# Minibinder design against a Bacillota nicotinamidase

Target sequence: MFKSILIIDCQNDFISGSLACDNGEIAVKNIINLLNINKDLKVFYSLDWHSENNKSFKINGGIWPVHCVANRFGAKLEESFYKELQHKNHSPNNKKILFLKGKNDHIEEYSAYEGENILGNKINEVLDKDVIVCGIASEFCVKETVEDLIRNGFNVKLYIDGVAYVNKKEHEKTLNNLREQGAKFI

Starting binder: SVSDEEWKELAIAILSAAEAAFEAGDRELSKALFRLFAKEPSKYEEGASRVDADEVRREINRLQQ

Structure prediction before any mutation:
Amino acid sequence: MFKSILIIDCQNDFISGSLACDNGEIAVKNIINLLNINKDLKVFYSLDWHSENNKSFKINGGIWPVHCVANRFGAKLEESFYKELQHKNHSPNNKKILFLKGKNDHIEEYSAYEGENILGNKINEVLDKDVIVCGIASEFCVKETVEDLIRNGFNVKLYIDGVAYVNKKEHEKTLNNLREQGAKFI
Amino acid sequence: SVSDEEWKELAIAILSAAEAAFEAGDRELSKALFRLFAKEPSKYEEGASRVDADEVRREINRLQQ
């Protein structure tokens, strides 16, 4: 049976920008290798995508520095996904497989579960029930997305080598917690 | 123990310091401060304690020297 993969928030602000995580470059390299050897995976990308008015930002009453502002470099998917993928069906040049979250200025939306593509489809409507998850960061967007998927009856396999994190100890605690909730690791 | 408002003030202090370090070109300091921010107990850990605000402020100062 063909499987879906959800690649969460592999964006410049989380890899090399103001909110750079540990292992981001390595995780992206591992994800690209996985896609290149698995032509038949259905690929979906989530992107954090804010206006400057997002209430999660410190300037607007939240805690976060400004990040992943729509159409800025920090919000763009890391360039290796445009340059190093060997199979056209995996390419983020197809905007239908890009799912944006965090557009509602009044909520803090970590989970990709309700992310929407250019056609208005939600990610939870297009994923197969058997789904591989990876991306950035295990303690935040990855955790919240996996929890939403599990609560809604998805079978989740977390591709560990494709996950970046902010703090390694907290990453390990988070992985253990997700396994207890029913996630499998690959 | 730390109230929710004290936690928010502490989170802002840590993340603002990380942003300032990044803008000054100090990638190592910026990442160290972001790691400090992420030490928060998971919402799923039973018995987890709130962050000691004075200890975090001391660590921010130590990292910025």

The structures and binding effects described here are model predictions, so experiments might show something different.

## Binder position 15 and the charges on helix 2

The first variant made three swaps in the starting binder: L to G at position 15, R to M at 35 and E to K at 40. L15 had packed against target I63, W64 and P65. R35 had formed a salt bridge with target D22 and a backbone hydrogen bond to N167, while E40 only grazed E170.

The variant was expected to be a much weaker binder, and the starting sequence remained the working design. No reliable pose emerged. Losing a hydrophobic side chain and a charge pair together could explain this.

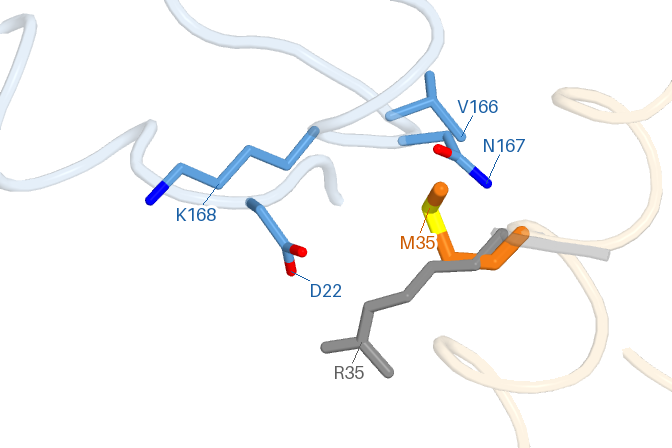
R to M at position 35, overlaid on the earlier pose near target D22 and N167, with the old side chain gray, the new one orange and target residues blue. The close-ups each come from a single predicted structure, whose polar contacts are dashed; some don't hold up in repeat predictions, and the text doesn't count them.

The next variant paired L to F at position 15, on the same target I63, W64 and P65 patch, with E to R at 45, where the glutamate had formed a salt bridge with target K173. It was predicted to bind worse and was set aside.

F15 kept the leucine's contacts and added target L19, while binder R27 and K31 also found new partners. R45 had no steady contact. The broken salt bridge may have outweighed these gains, or the ring may have fitted less well.

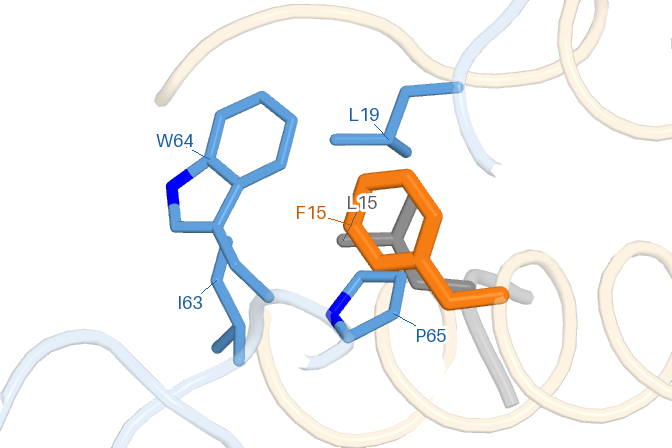
L to F at position 15, with target L19, I63, W64 and P65.

## The target loops around S18 and W64

F to N at position 22 was combined with F to V at 34. Binder F22 had rested on target G17 and S18, and F34 on target L19, A20, W64 and V166. The predicted effect was strongly negative, with no dependable placement of the binder. Both replacements were smaller and probably left nonpolar surface uncovered.

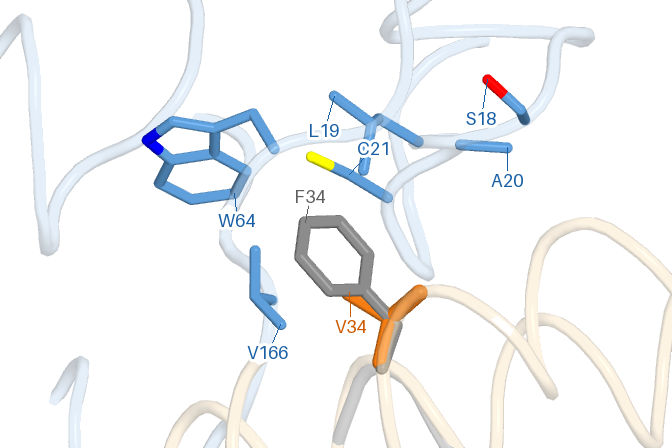
F to V at position 34, with target L19, A20, W64 and V166.

Another variant swapped E to K at position 19 and F to V at 22. Binder E19 had paired with target K58 and packed on P65, and F22 had covered target G17 and S18. This was predicted to be very harmful, and the pose became uncertain. A lysine facing K58 would turn attraction into repulsion, plausibly compounding the loss of the ring.

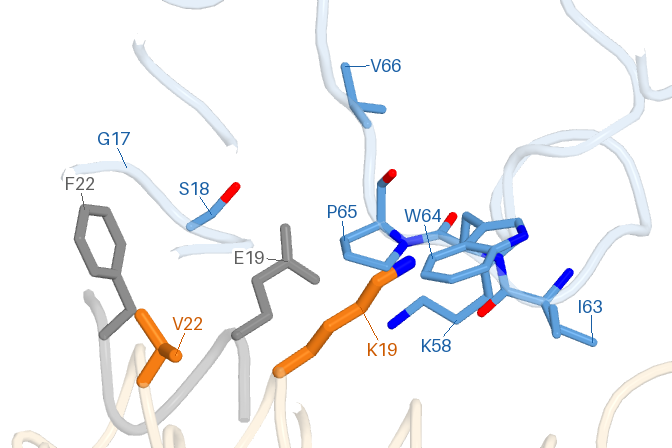
E to K at position 19 and F to V at 22, overlaid on the earlier pose near target G17, S18, K58 and P65.

F to L at position 22 came with E to Y at 45, replacing the binder's ring over target G17 and S18 and its partner for target K173. A weaker binder was expected, so the working design stood.

L22 reached only target S18, and binder E19 lost its packing on P65. Y45 settled against target Y110 and F140, but that aromatic contact apparently did not make up for the losses.

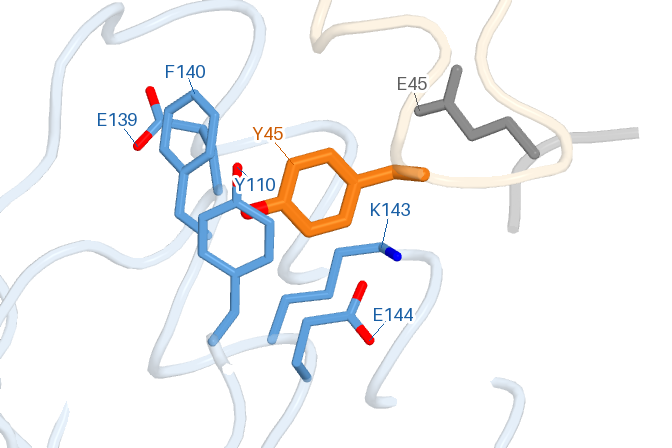
E to Y at position 45, with the old binder laid onto the new pose near target Y110 and F140.

I to R at position 12 was tried with F to A at 22. Binder I12 had packed on target K58 and I63, and F22 on G17 and S18. The pair was predicted to be deleterious.

R12 kept I63 and hydrogen-bonded to the backbone of target G61 and G62, while A22 had no lasting contact. The missing ring was a likely cost, although arginine near target K58 may also have been unfavorable.

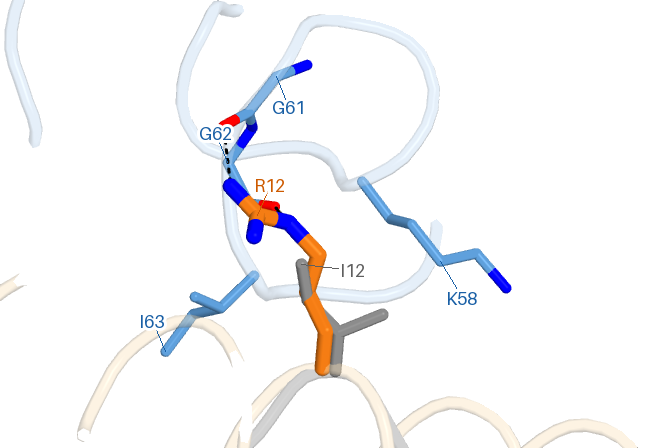
I to R at position 12, with target K58, G61, G62 and I63.

The following variant swapped S to P at position 16 and F to S at 34. Binder S16 had hydrogen-bonded to target K58, and F34 had lain against the target's L19, A20, W64 and V166 patch.

It was predicted to bind far worse and could not be placed with confidence. Proline lacks serine's hydroxyl and tends to disrupt the middle of a helix, while serine is too small and polar to stand in for a phenyl ring. Either could have been responsible.

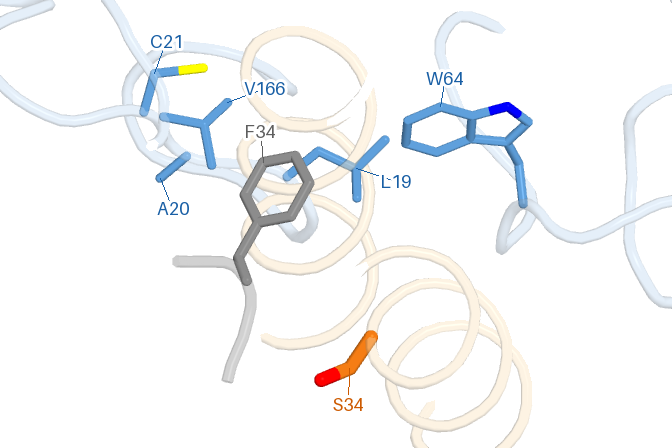
F to S at position 34, overlaid on the earlier pose near target L19, A20, W64 and V166.

F to L at position 22 returned, now with F to Y at 34, altering the binder's rings on target G17 and S18 and on the patch around W64. The predicted effect was strongly negative, and no credible pose was found. L22 had retained a pose in its earlier pairing, so suspicion fell on the tyrosine, whose hydroxyl may be hard to accommodate in nonpolar surroundings.

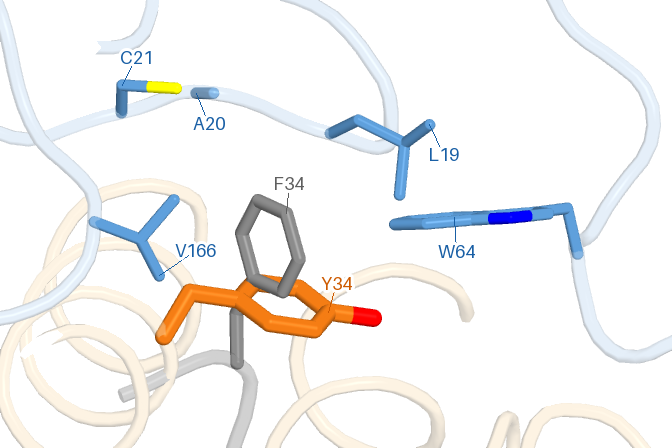
F to Y at position 34, overlaid on the earlier pose near target L19, A20, W64 and V166.

K to N at position 8 accompanied L to V at 15. Binder K8 had hydrogen-bonded to the backbone of target G61 and packed on I63, while L15 had spanned I63, W64 and P65.

A much weaker binder was expected, again without a trustworthy pose. Both new side chains were shorter and may have fallen short of the loop. Valine also favors helices less than leucine does.

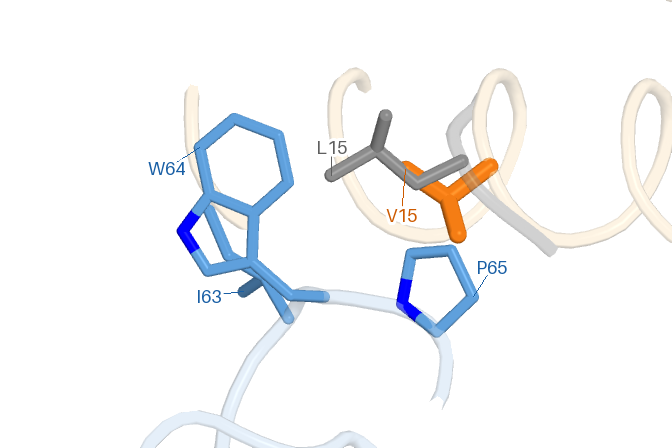
L to V at position 15, with target I63, W64 and P65.

## The interface near target P65 and E170

A to M at position 18, in helix 1, was paired with A to G at 48, in a loop. Neither binder alanine had made a steady target contact. The combination was predicted to be helpful and became the working design.

M18 packed on target L19 and P65, and binder K31 gained contact with A20, while G48 stayed off the target. The flexible, nonpolar methionine probably filled unused space beside the existing hydrophobic contacts, though it was not tested alone.

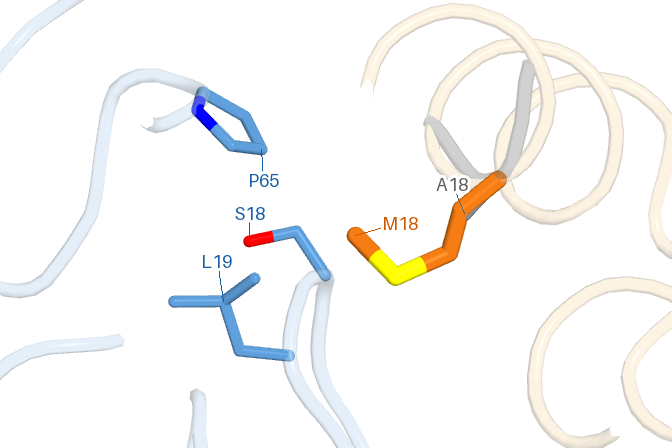
A to M at position 18, with target S18, L19 and P65.

On that background came E to P at position 40 and P to H at 41, neighbors in helix 2 that had no steady hold on the target. The variant was predicted to bind far better, and both swaps were carried forward.

H41 packed on target F140, while P40 made no regular contact. Binder A38 gained target N167 and E170, and K39 also reached E170, although K8 lost its packing on I63. Shifting the proline by one position may have reshaped this stretch of helix, bringing it closer to the target while offering F140 a ring to pack against.

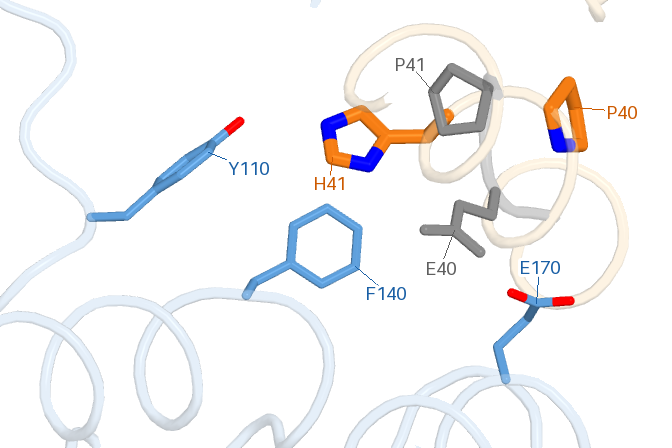
E to P at position 40 and P to H at 41, with target Y110, F140 and E170.

Next came R to F at position 35 and S to W at 42. Binder R35 had engaged target D22 and N167, and in the working design S42 hydrogen-bonded to target E170. These swaps were predicted to be highly deleterious and were dropped. The pose was unresolved, perhaps because bulky aromatics crowded a polar surface and left its acidic groups without partners.

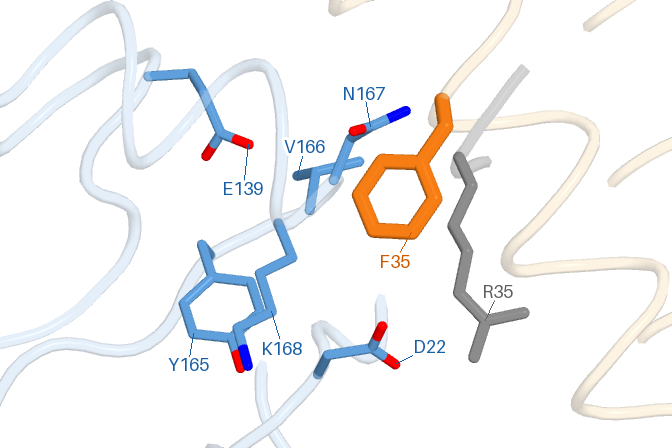
R to F at position 35, overlaid on the earlier pose near target D22, V166 and N167.

## The contacts around target I63 and V166

F to Y at position 34 was tried again, with K to H at 39. Binder F34 had still been packing on target L19, A20, W64 and V166, and K39 on E170. The variant was predicted to bind much worse.

This time a pose was obtained, in which Y34 kept the same partners and H39 hydrogen-bonded to target E170. On helix 1, however, K8 lost target G61, A11 lost I63 and I12 lost K58. The extra hydroxyl may have nudged the binder away from that loop, though H39 could have contributed.

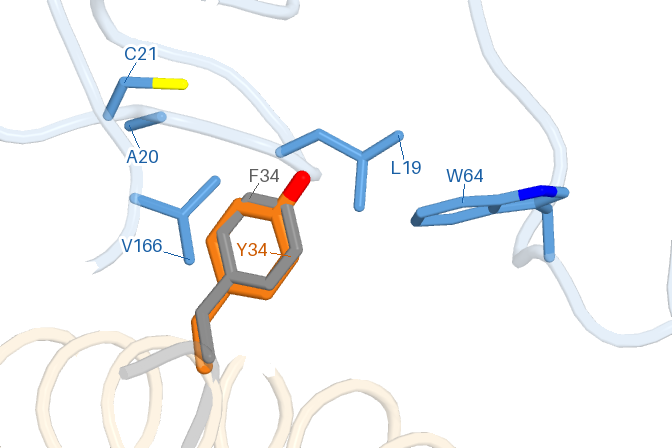
F to Y at position 34, with target L19, A20, W64 and V166.

Three swaps in helix 1 followed: K to R at position 8, I to M at 12 and F to S at 22. The old residues had touched the target's G61 backbone, K58 and I63, and G17 and S18, respectively. The predicted effect was strongly negative.

R8 kept the hydrogen bond and added packing on target I63, M12 held I63 but lost K58, and S22 only brushed G17 and S18. As with other replacements at 22, reduced coverage of that loop was a plausible cause.

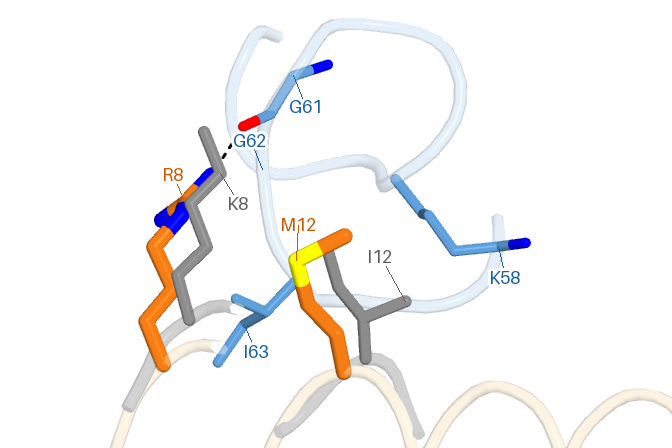
K to R at position 8 and I to M at 12, with target K58, G61, G62 and I63.

Another variant combined S to G at position 1, I to V at 12 and L to F at 33. Of these binder residues, only I12 had been in steady contact, with target K58 and I63. The set was predicted to be beneficial and became the working design.

V12 kept both partners, G1 and F33 stayed clear of the target, and binder K31 lost its packing on A20. The contacts did not explain the gain.

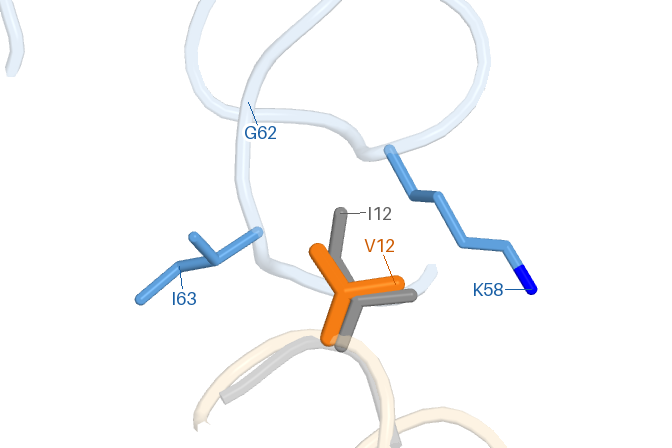
I to V at position 12, with target K58, G62 and I63.

S to D at position 30 was then paired with F to I at 34. Binder S30 had skimmed target S18, while F34 had occupied its usual patch by W64 and V166.

This was predicted to be very harmful, and no convincing pose resulted. Like valine, isoleucine branches close to the backbone and probably could not mimic the flat ring. The added negative charge may also have mattered.

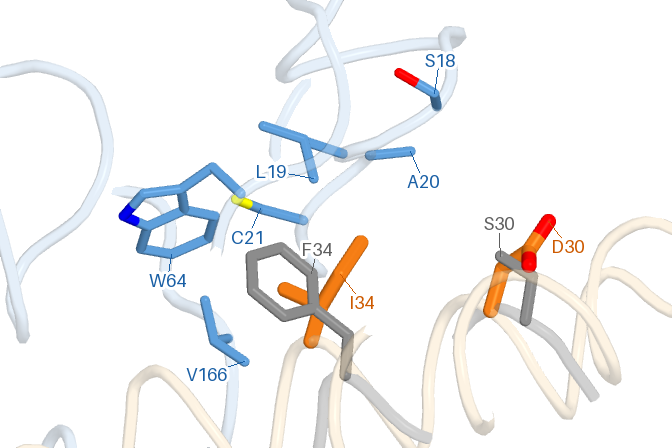
S to D at position 30 and F to I at 34, overlaid on the earlier pose near target S18, L19, W64 and V166.

K to Y at position 8, E to D at 19 and F to L at 34 were made together. Binder K8 had bonded to the target's G61 backbone, E19 had contacted K58 and P65, and F34 had touched L19, A20, W64 and V166. The variant was expected to be a weaker binder and was not kept.

Y8 packed along target G61, G62 and I63 and hydrogen-bonded to the G62 backbone. The shorter D19 kept P65 but lost the K58 salt bridge, and L34 retained only target L19 and V166. Those losses probably outweighed the tyrosine's gains.

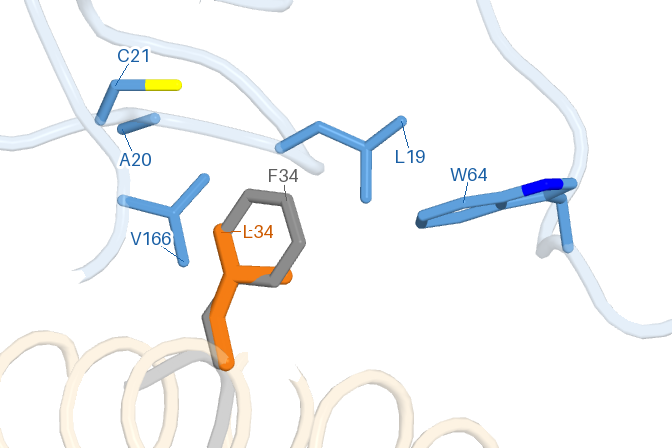
F to L at position 34, with target L19, A20, W64 and V166.

## The interface as a whole

The best design carried G1, V12, M18, F33, P40, H41 and G48. It had a confidently modelled interface and was predicted to bind far better than the starting binder.

Final sequence: GVSDEEWKELAVAILSAMEAAFEAGDRELSKAFFRLFAKPHSKYEEGGSRVDADEVRREINRLQQ

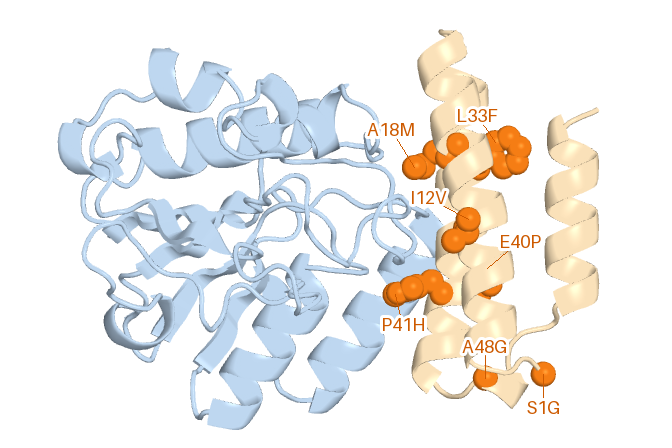
The final complex, with the target pale blue, the binder pale orange and side chains that differ from the start as orange spheres.

The predictions favored a hydrophobic center, although swaps always came in groups, so single-position preferences remain inferences. Every variant replacing binder F34, on target L19, A20, W64 and V166, or F22, on target G17 and S18, was predicted to bind worse. Leucine was likewise preferred at 15. Binder A11, a branched nonpolar residue at 12 and F37 completed the cover over target I63, though 11 and 37 were never varied. The favored additions were methionine at 18, against target L19 and P65, and proline at 40 with histidine at 41, the latter against F140.

Around that center, the favored designs kept polar partners: binder K8 for the target's G61 backbone, S16 and E19 for K58, and K31 and R35 for D22. Position 45 was less settled, since its glutamate ended up near the like charge of target E144. The predictions argued against shrinking the central side chains, adding a hydroxyl at 34, reversing or shortening the acid at 19, introducing proline at 16 and placing bulky aromatics at 35 and 42.